Target, a DUF2267 domain-containing protein from Cyanophyceae: MTGIATFDRTLEQTHTWVNDIAQILKCENKEQVFQGLRVTLHKLRDRLTVEEAAHLGAQLPVLLTGFYYEDWKPATNPDKTRSQGQFLQSVEEQLPAWESTNISIENLVRAVFNMISSRVSAGEVKEVINMMPDEIKQLWPEPMQAEVAASRQ

Starting design, a 63-residue minibinder: MRERIDAILRARGFYPDERREILAYVEEVTDIFNDAELVVFAGMVGREALRQRAARERRRRHQ

Predicted complex (target, then binder):
């Protein structure tokens, strides 16, 4: 009996994150939900400074960090595009099978950001949102947007 | 996909007990990971299994 207890907790956490998103989206296809989560995290990661991308990564379930850091080229951070449409298109381009869900890419991204806002510390979420262009901040839950706006006054 | 991962693990020299444990973890995520991700995850669990094997062999040599 070799018992790899390290994986028990991170599997539970990973199921929790995927189930949260699946419930928000009312999507029963958890494989598609995970693909959506993974790609959205990559595009979010790529918009942060290298330091902030590492701070966010430190709050992910350990199993998800392996996928979060996959294919990362940190020398290209941060991605400087400012358009919500370009951000959403960049996610869509890496999810060719997503059409089968009949769920918009915008709703996918909003669900992922909602889940992050509930599972990651509020301070870290605010730092992440502060690095977003205004058009992309709109994809985050309104309470978090309001907290960030209040801090800037 | 279980049979393909088991074949990979056998080719990499994992013992039957190790393969069973690795495949048990893989089975917990077959509804959320695609085939490529299942292989990656099997590799992660496999590296830990090898670390534990090395630790057991080290303890035997020092007895």

The site ran from the target's N-terminal loop, around I4, across a hydrophobic helical surface including F7, L11, F34, L63 and F67. The target's D8, H15, E31, Q35 and R38 offered polar partners. The binder faced them with helix 2, helix 3 and the connecting loop. All structures, and all verdicts on binding, were computed rather than measured.

## Variant 1: N34→V

The binder's loop residue N34 rested against target E31. Introducing N34→V was predicted to lower binding. No reliable complex emerged, though a β-branched valine may have suited the loop's shape less well than asparagine.

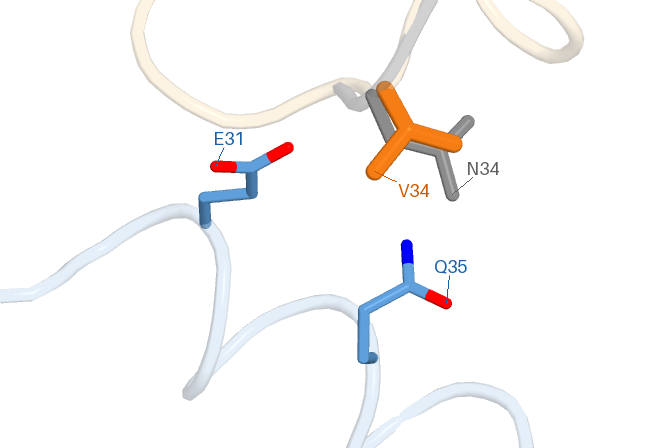
N34→V near target E31 and Q35, with the old side chain gray, the new one orange and target residues blue. Dashes in these pictures mark polar contacts in a single prediction; some don't hold up in repeat predictions, and the text doesn't count them.

## Variant 2: D31→Y/F33→W/E37→M

Binder D31 shared a backbone hydrogen bond with target E31, and F33 lay against target F34, L63 and F67. Binder E37 touched target F34 and F67, hydrogen-bonded to Q35 and formed a salt bridge with R38. According to the prediction, this variant bound far worse than the running best. Its placement was uncertain. Losing the salt bridge was one plausible cause among the three changes.

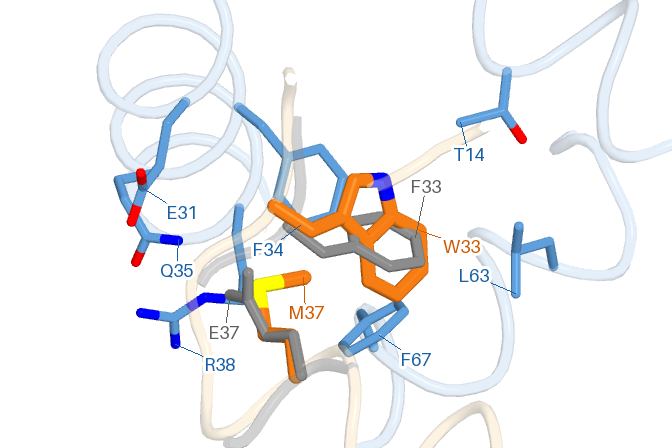
E37→M and F33→W overlaid on the earlier design's pose, near target F34, Q35, R38 and F67.

## Variant 3: V29→S/I32→K/R56→N

On the binder, V29 grazed target L11 and H15, I32 leaned on target V18 and K30, and R56 had no lasting partner. As I read the prediction, the set was a large loss for binding. The new contacts could not be established, but a lysine beside the target's hydrophobic V18 and positive K30 seemed a poor match.

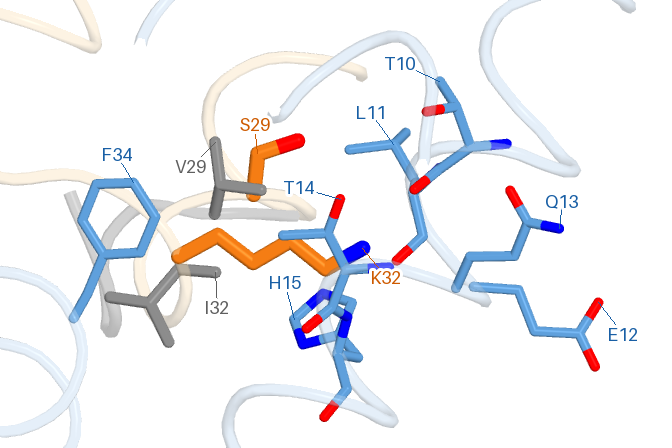
I32→K and V29→S overlaid on the earlier design's pose, near target L11, H15 and F34.

## Variant 4: E28→H

E28, in binder helix 2, had a backbone hydrogen bond with target H15. With E28→H on the binder, predicted binding went down against the running best. The variant had no dependable pose, and that backbone bond alone did not explain the preference for glutamate.

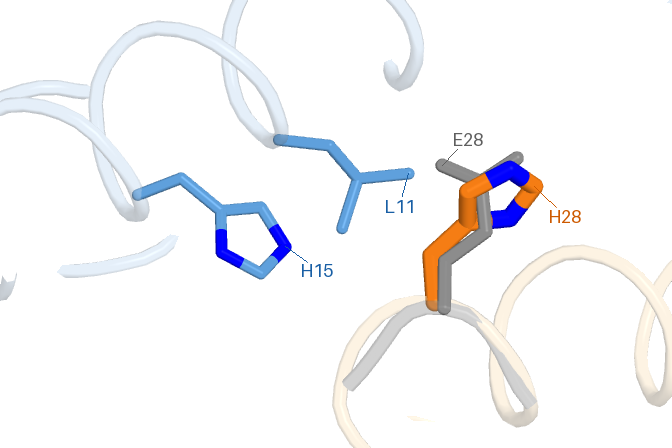
E28→H beside target L11 and H15.

## Variant 5: Q52→A

Q52, in binder helix 3, only brushed target G3. Introducing Q52→A was predicted to leave binding about the same, and it was not carried forward. Alanine made no persistent contact, suggesting that the position contributed little to the interface.

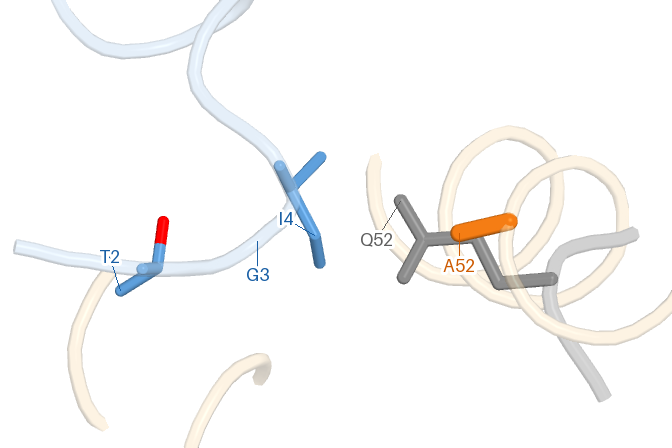
Q52→A near target T2, G3 and I4.

## Variant 6: E48→K

E48, in binder helix 3, lay against target I4 and F7. According to the prediction, the E48→K variant bound worse than the running best. It could not be placed reliably. Glutamate had formed no salt bridge with the target, so the contacts left the cost of reversing its charge unexplained.

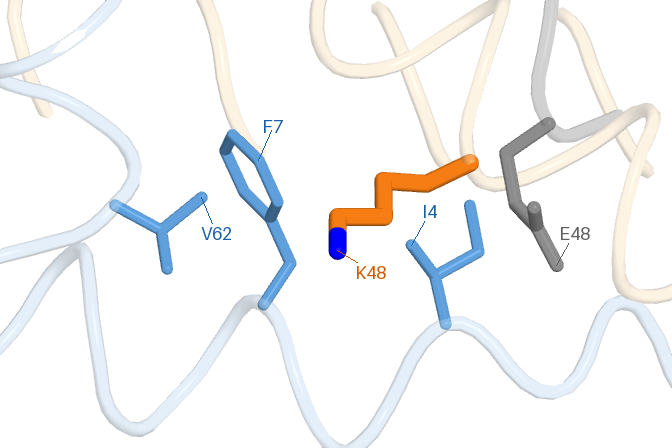
E48→K near target I4, F7 and V62.

## Variant 7: E21→L/V29→A

In binder helix 2, E21 hydrogen-bonded to target T2 and the backbone of G3 and I4, and also touched I4. Binder V29 skimmed target L11 and H15. I read the pair as a predicted gain for binding, and it became the running best.

L21 settled against target M1 and I4, while A29 just reached target L11. Binder D31 gained a hydrogen bond to target H15, and binder Y25 lost its contact with L11. Hydrophobic packing may have served the target's N-terminus better than hydrogen bonds that compete with water, although neither replacement was tested alone.

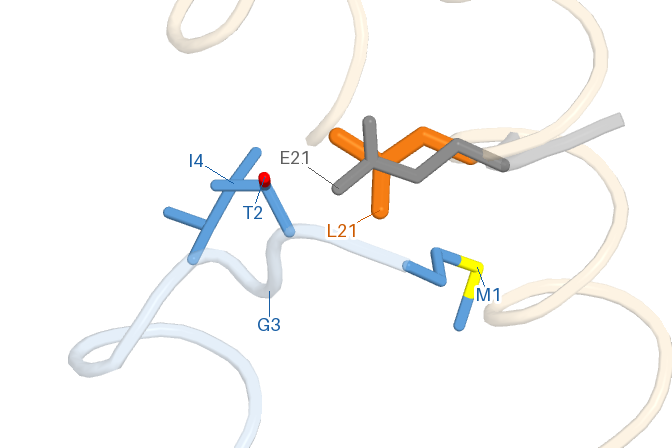
E21→L beside target M1, T2, G3 and I4.

## Variant 8: Y25→H

Y25, in binder helix 2, covered target I4, F7 and D8, hydrogen-bonding to D8 and the I4 backbone. Y25→H sent computed binding down relative to the running best. No trustworthy pose resulted. The smaller histidine probably could not reproduce both the ring's packing and the hydroxyl's reach.

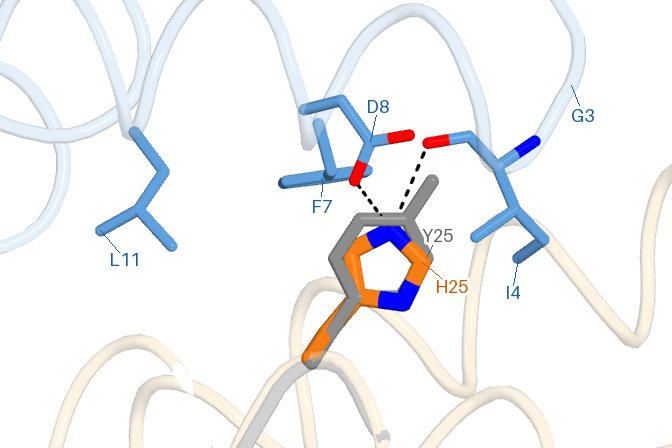
Y25→H among target I4, F7, D8 and L11.

## Variant 9: D31→Q

The binder's loop residue D31 hydrogen-bonded to target H15. Introducing D31→Q was expected to lower binding. Q31 had only a backbone hydrogen bond with target E31, and binder V40 came away from target F67. The short carboxylate seemed the better partner for the histidine.

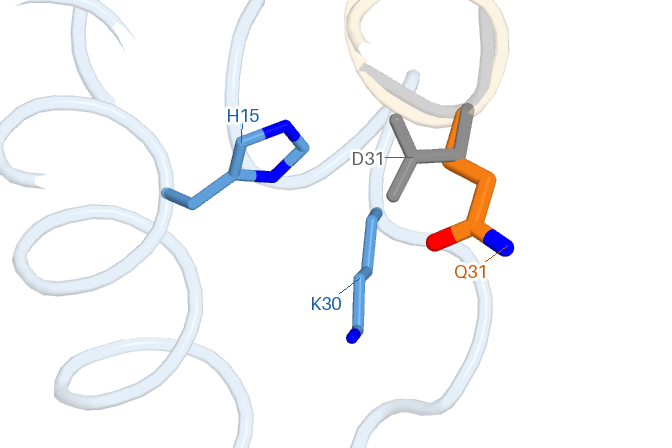
D31→Q near target H15 and K30.

## Variant 10: E37→D

E37, in binder helix 3, touched target F34 and F67 while bonding to Q35 and R38. According to the prediction, the E37→D variant bound far better than the running best, and it took that place.

D37 kept the hydrogen bond to target Q35, the salt bridge with R38 and the contact with F67, but no longer touched F34. Elsewhere, binder E18 met target M1. With one methylene fewer, aspartate may have held the same polar partners with less crowding or less flexibility to give up.

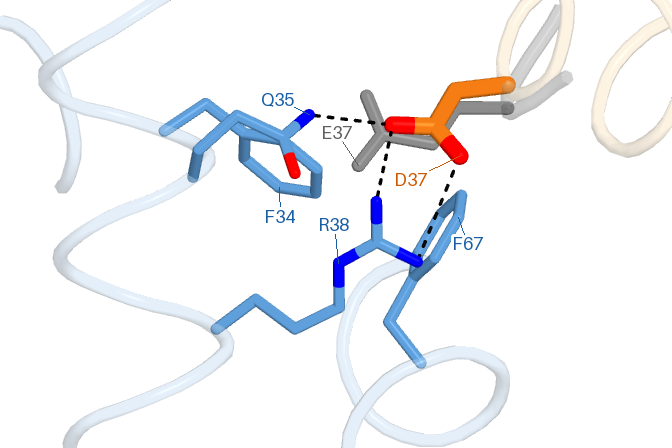
E37→D among target F34, Q35, R38 and F67.

## Variant 11: E18→R/Y25→A/F33→S

Binder E18 touched target M1, Y25 engaged target I4, F7 and D8, and F33 covered target F34, L63 and F67. I took the computed result as a large loss for binding. No convincing complex was found. Removing two aromatic rings probably stripped away much of the packing, though the blame could not be divided.

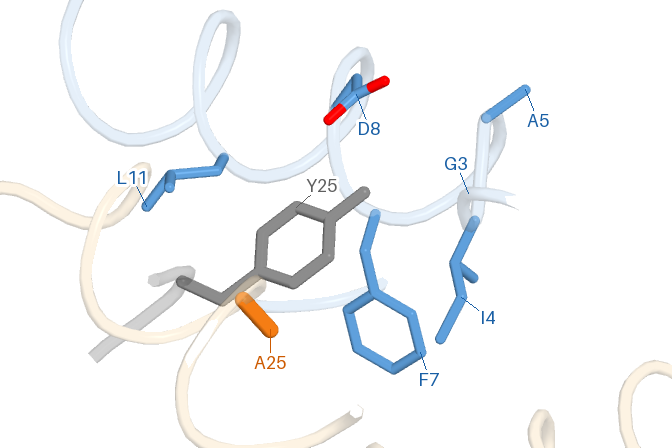
Y25→A overlaid on the earlier design's pose, near target I4, F7, D8 and L11.

## Variant 12: D31→N/F33→I/D37→E

Binder D31 bonded to target H15 and the E31 backbone, F33 sat against target F34, L63 and F67, and D37 engaged target Q35, R38 and F67. With these replacements on the binder, predicted binding fell far below the running best. The pose was unresolved. Undoing the favorable aspartate at 37 probably contributed, leaving the effect of the loop replacements unknown.

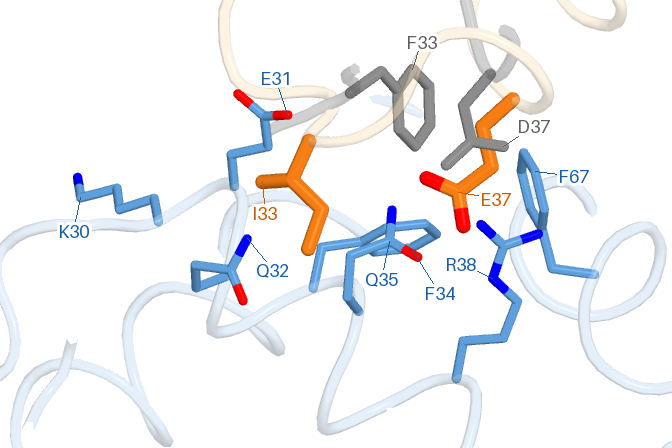
D37→E and F33→I overlaid on the earlier design's pose, near target F34, Q35, R38 and F67.

## Variant 13: F33→L/V40→I/A49→V

The binder's F33 contacted target F34, L63 and F67. In helix 3, V40 touched target F67 and A49 grazed target M1 and I4. Introducing the three replacements was predicted to raise binding, and this variant became the running best.

L33 touched only target F34, I40 stayed on target F67, and V49 brushed target I4. Binder Y25 regained target L11, and binder M44 reached target V62. A smaller loop residue may have let the helices seat better, but no replacement could be credited alone.

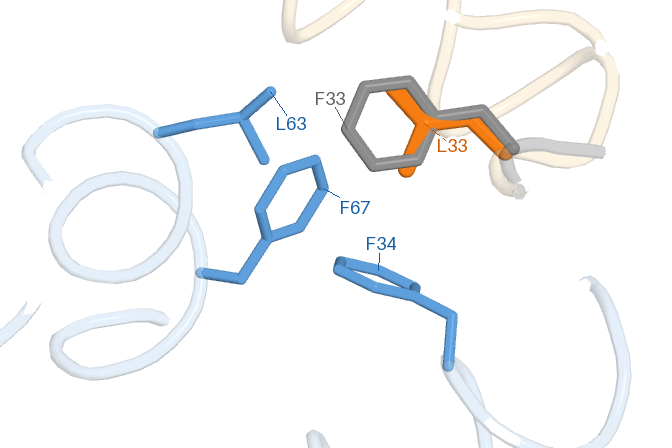
F33→L near target F34, L63 and F67.

## Variant 14: D37→E/M44→Q

Binder D37 held target Q35, R38 and F67, close to the like-charged target E70. M44, also in binder helix 3, spanned target F7, V62, L63 and G66. According to the prediction, this variant bound worse than the running best.

E37 kept the polar bonds and added target F34, and binder L33 reached target L63, but Q44 retained only target F7. Both the longer acid and a polar amide on a hydrophobic patch were plausible costs.

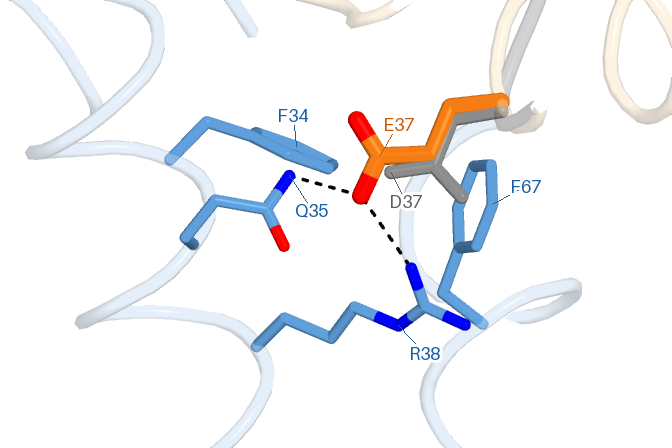
D37→E among target F34, Q35, R38 and F67.

## Variant 15: E48→W

Binder E48 still rested on target I4 and F7. As I saw it, E48→W was a modelled loss for binding. Tryptophan touched the same residues, but binder L21 lost target M1 and binder M44 lost target F7. The bulky ring apparently disturbed nearby packing without finding new partners.

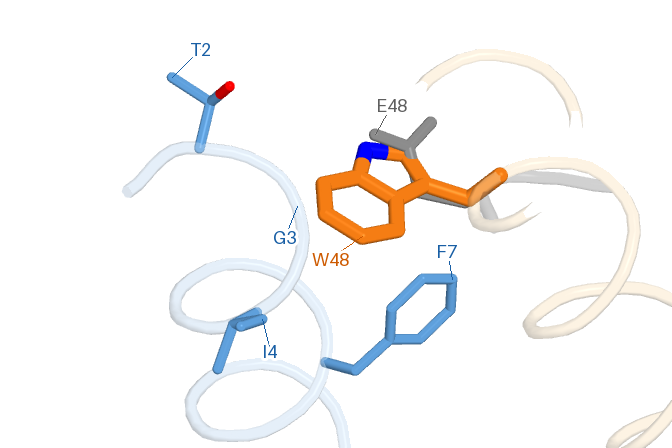
E48→W near target T2, G3, I4 and F7.

## Variant 16: I32→N/M44→W

Binder I32 lay on target H15 and V18, and M44 on target F7, V62, L63 and G66. With I32→N/M44→W on the binder, computed binding dropped sharply against the running best.

N32 hydrogen-bonded to target H15 and touched F34, while W44 exchanged target V62 for F67. Binder L33 also reached F67 and D37 moved clear of target E70, but L21 lost target M1 and D31 lost its bond to target H15. Asparagine may have competed for the histidine, and tryptophan may have shifted the interface.

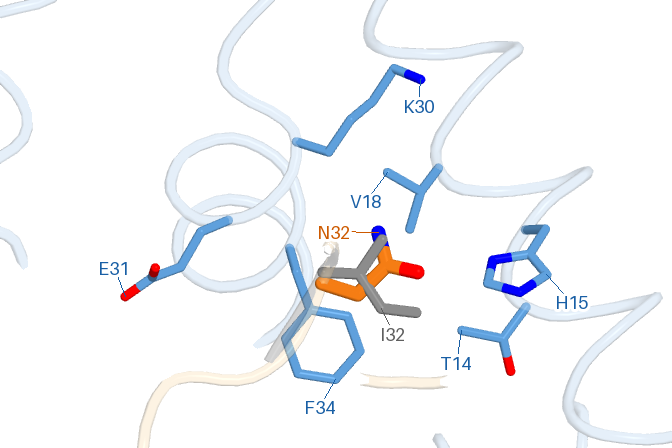
I32→N near target H15, V18 and F34.

## Variant 17: R20→F/I32→K/F41→M

Binder R20 had no stable target contact, I32 touched target H15 and V18, and F41 in helix 3 nestled against target F7, L11 and L63. Introducing these replacements was predicted to lower binding greatly. No reliable pose remained. A charge at 32, as in variant 3, and the missing ring at 41 were both likely contributors.

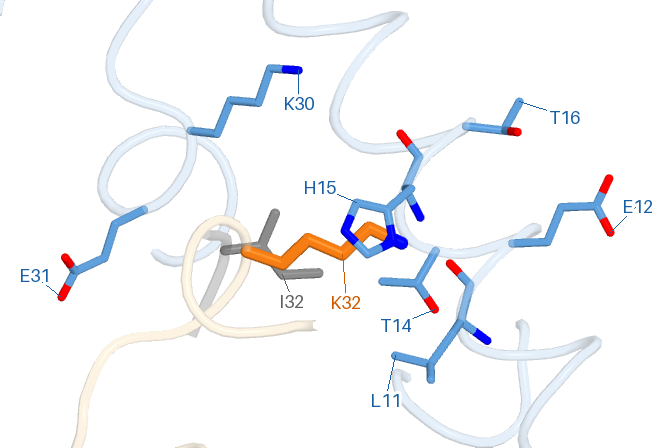
I32→K overlaid on the earlier design's pose, near target H15, K30 and E31.

## The final design and the target's preferences

Variant 13 was the overall best, with predicted binding far better than the starting design. It carried E21→L/V29→A/F33→L/E37→D/V40→I/A49→V, and its interface was modelled with confidence.

Final sequence: MRERIDAILRARGFYPDERRLILAYVEEATDILNDADLVIFAGMVGREVLRQRAARERRRRHQ

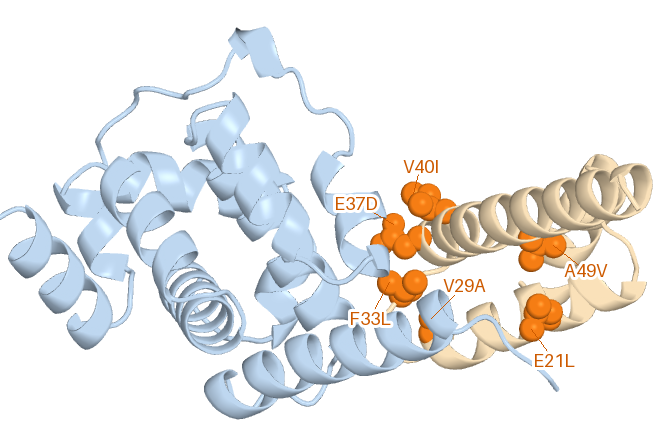
The final complex, with the target pale blue, the binder pale orange and side chains that differ from the start as orange spheres.

The predictions favored a hydrophobic binder face with a few well-placed polar groups. The clearest preference was a short acid at binder position 37, facing target Q35 and R38. Single replacements also supported tyrosine at 25 against target I4, F7 and D8, aspartate at 31 for target H15, and keeping binder E28, N34 and E48. Position 52 tolerated alanine.

Evidence for the other hydrophobic positions came from combined replacements and was less certain. It favored leucine at 21 on target M1 and I4, isoleucine at 32 on target H15 and V18, leucine at 33 on target F34, and isoleucine at 40 on target F67. Binder F41 and M44 covered the patch around target F7 and L63.

The predictions argued against polar or charged residues at 32, glutamine or tryptophan at 44, lysine or tryptophan at 48, a smaller side chain at 25 and a longer acid at 37.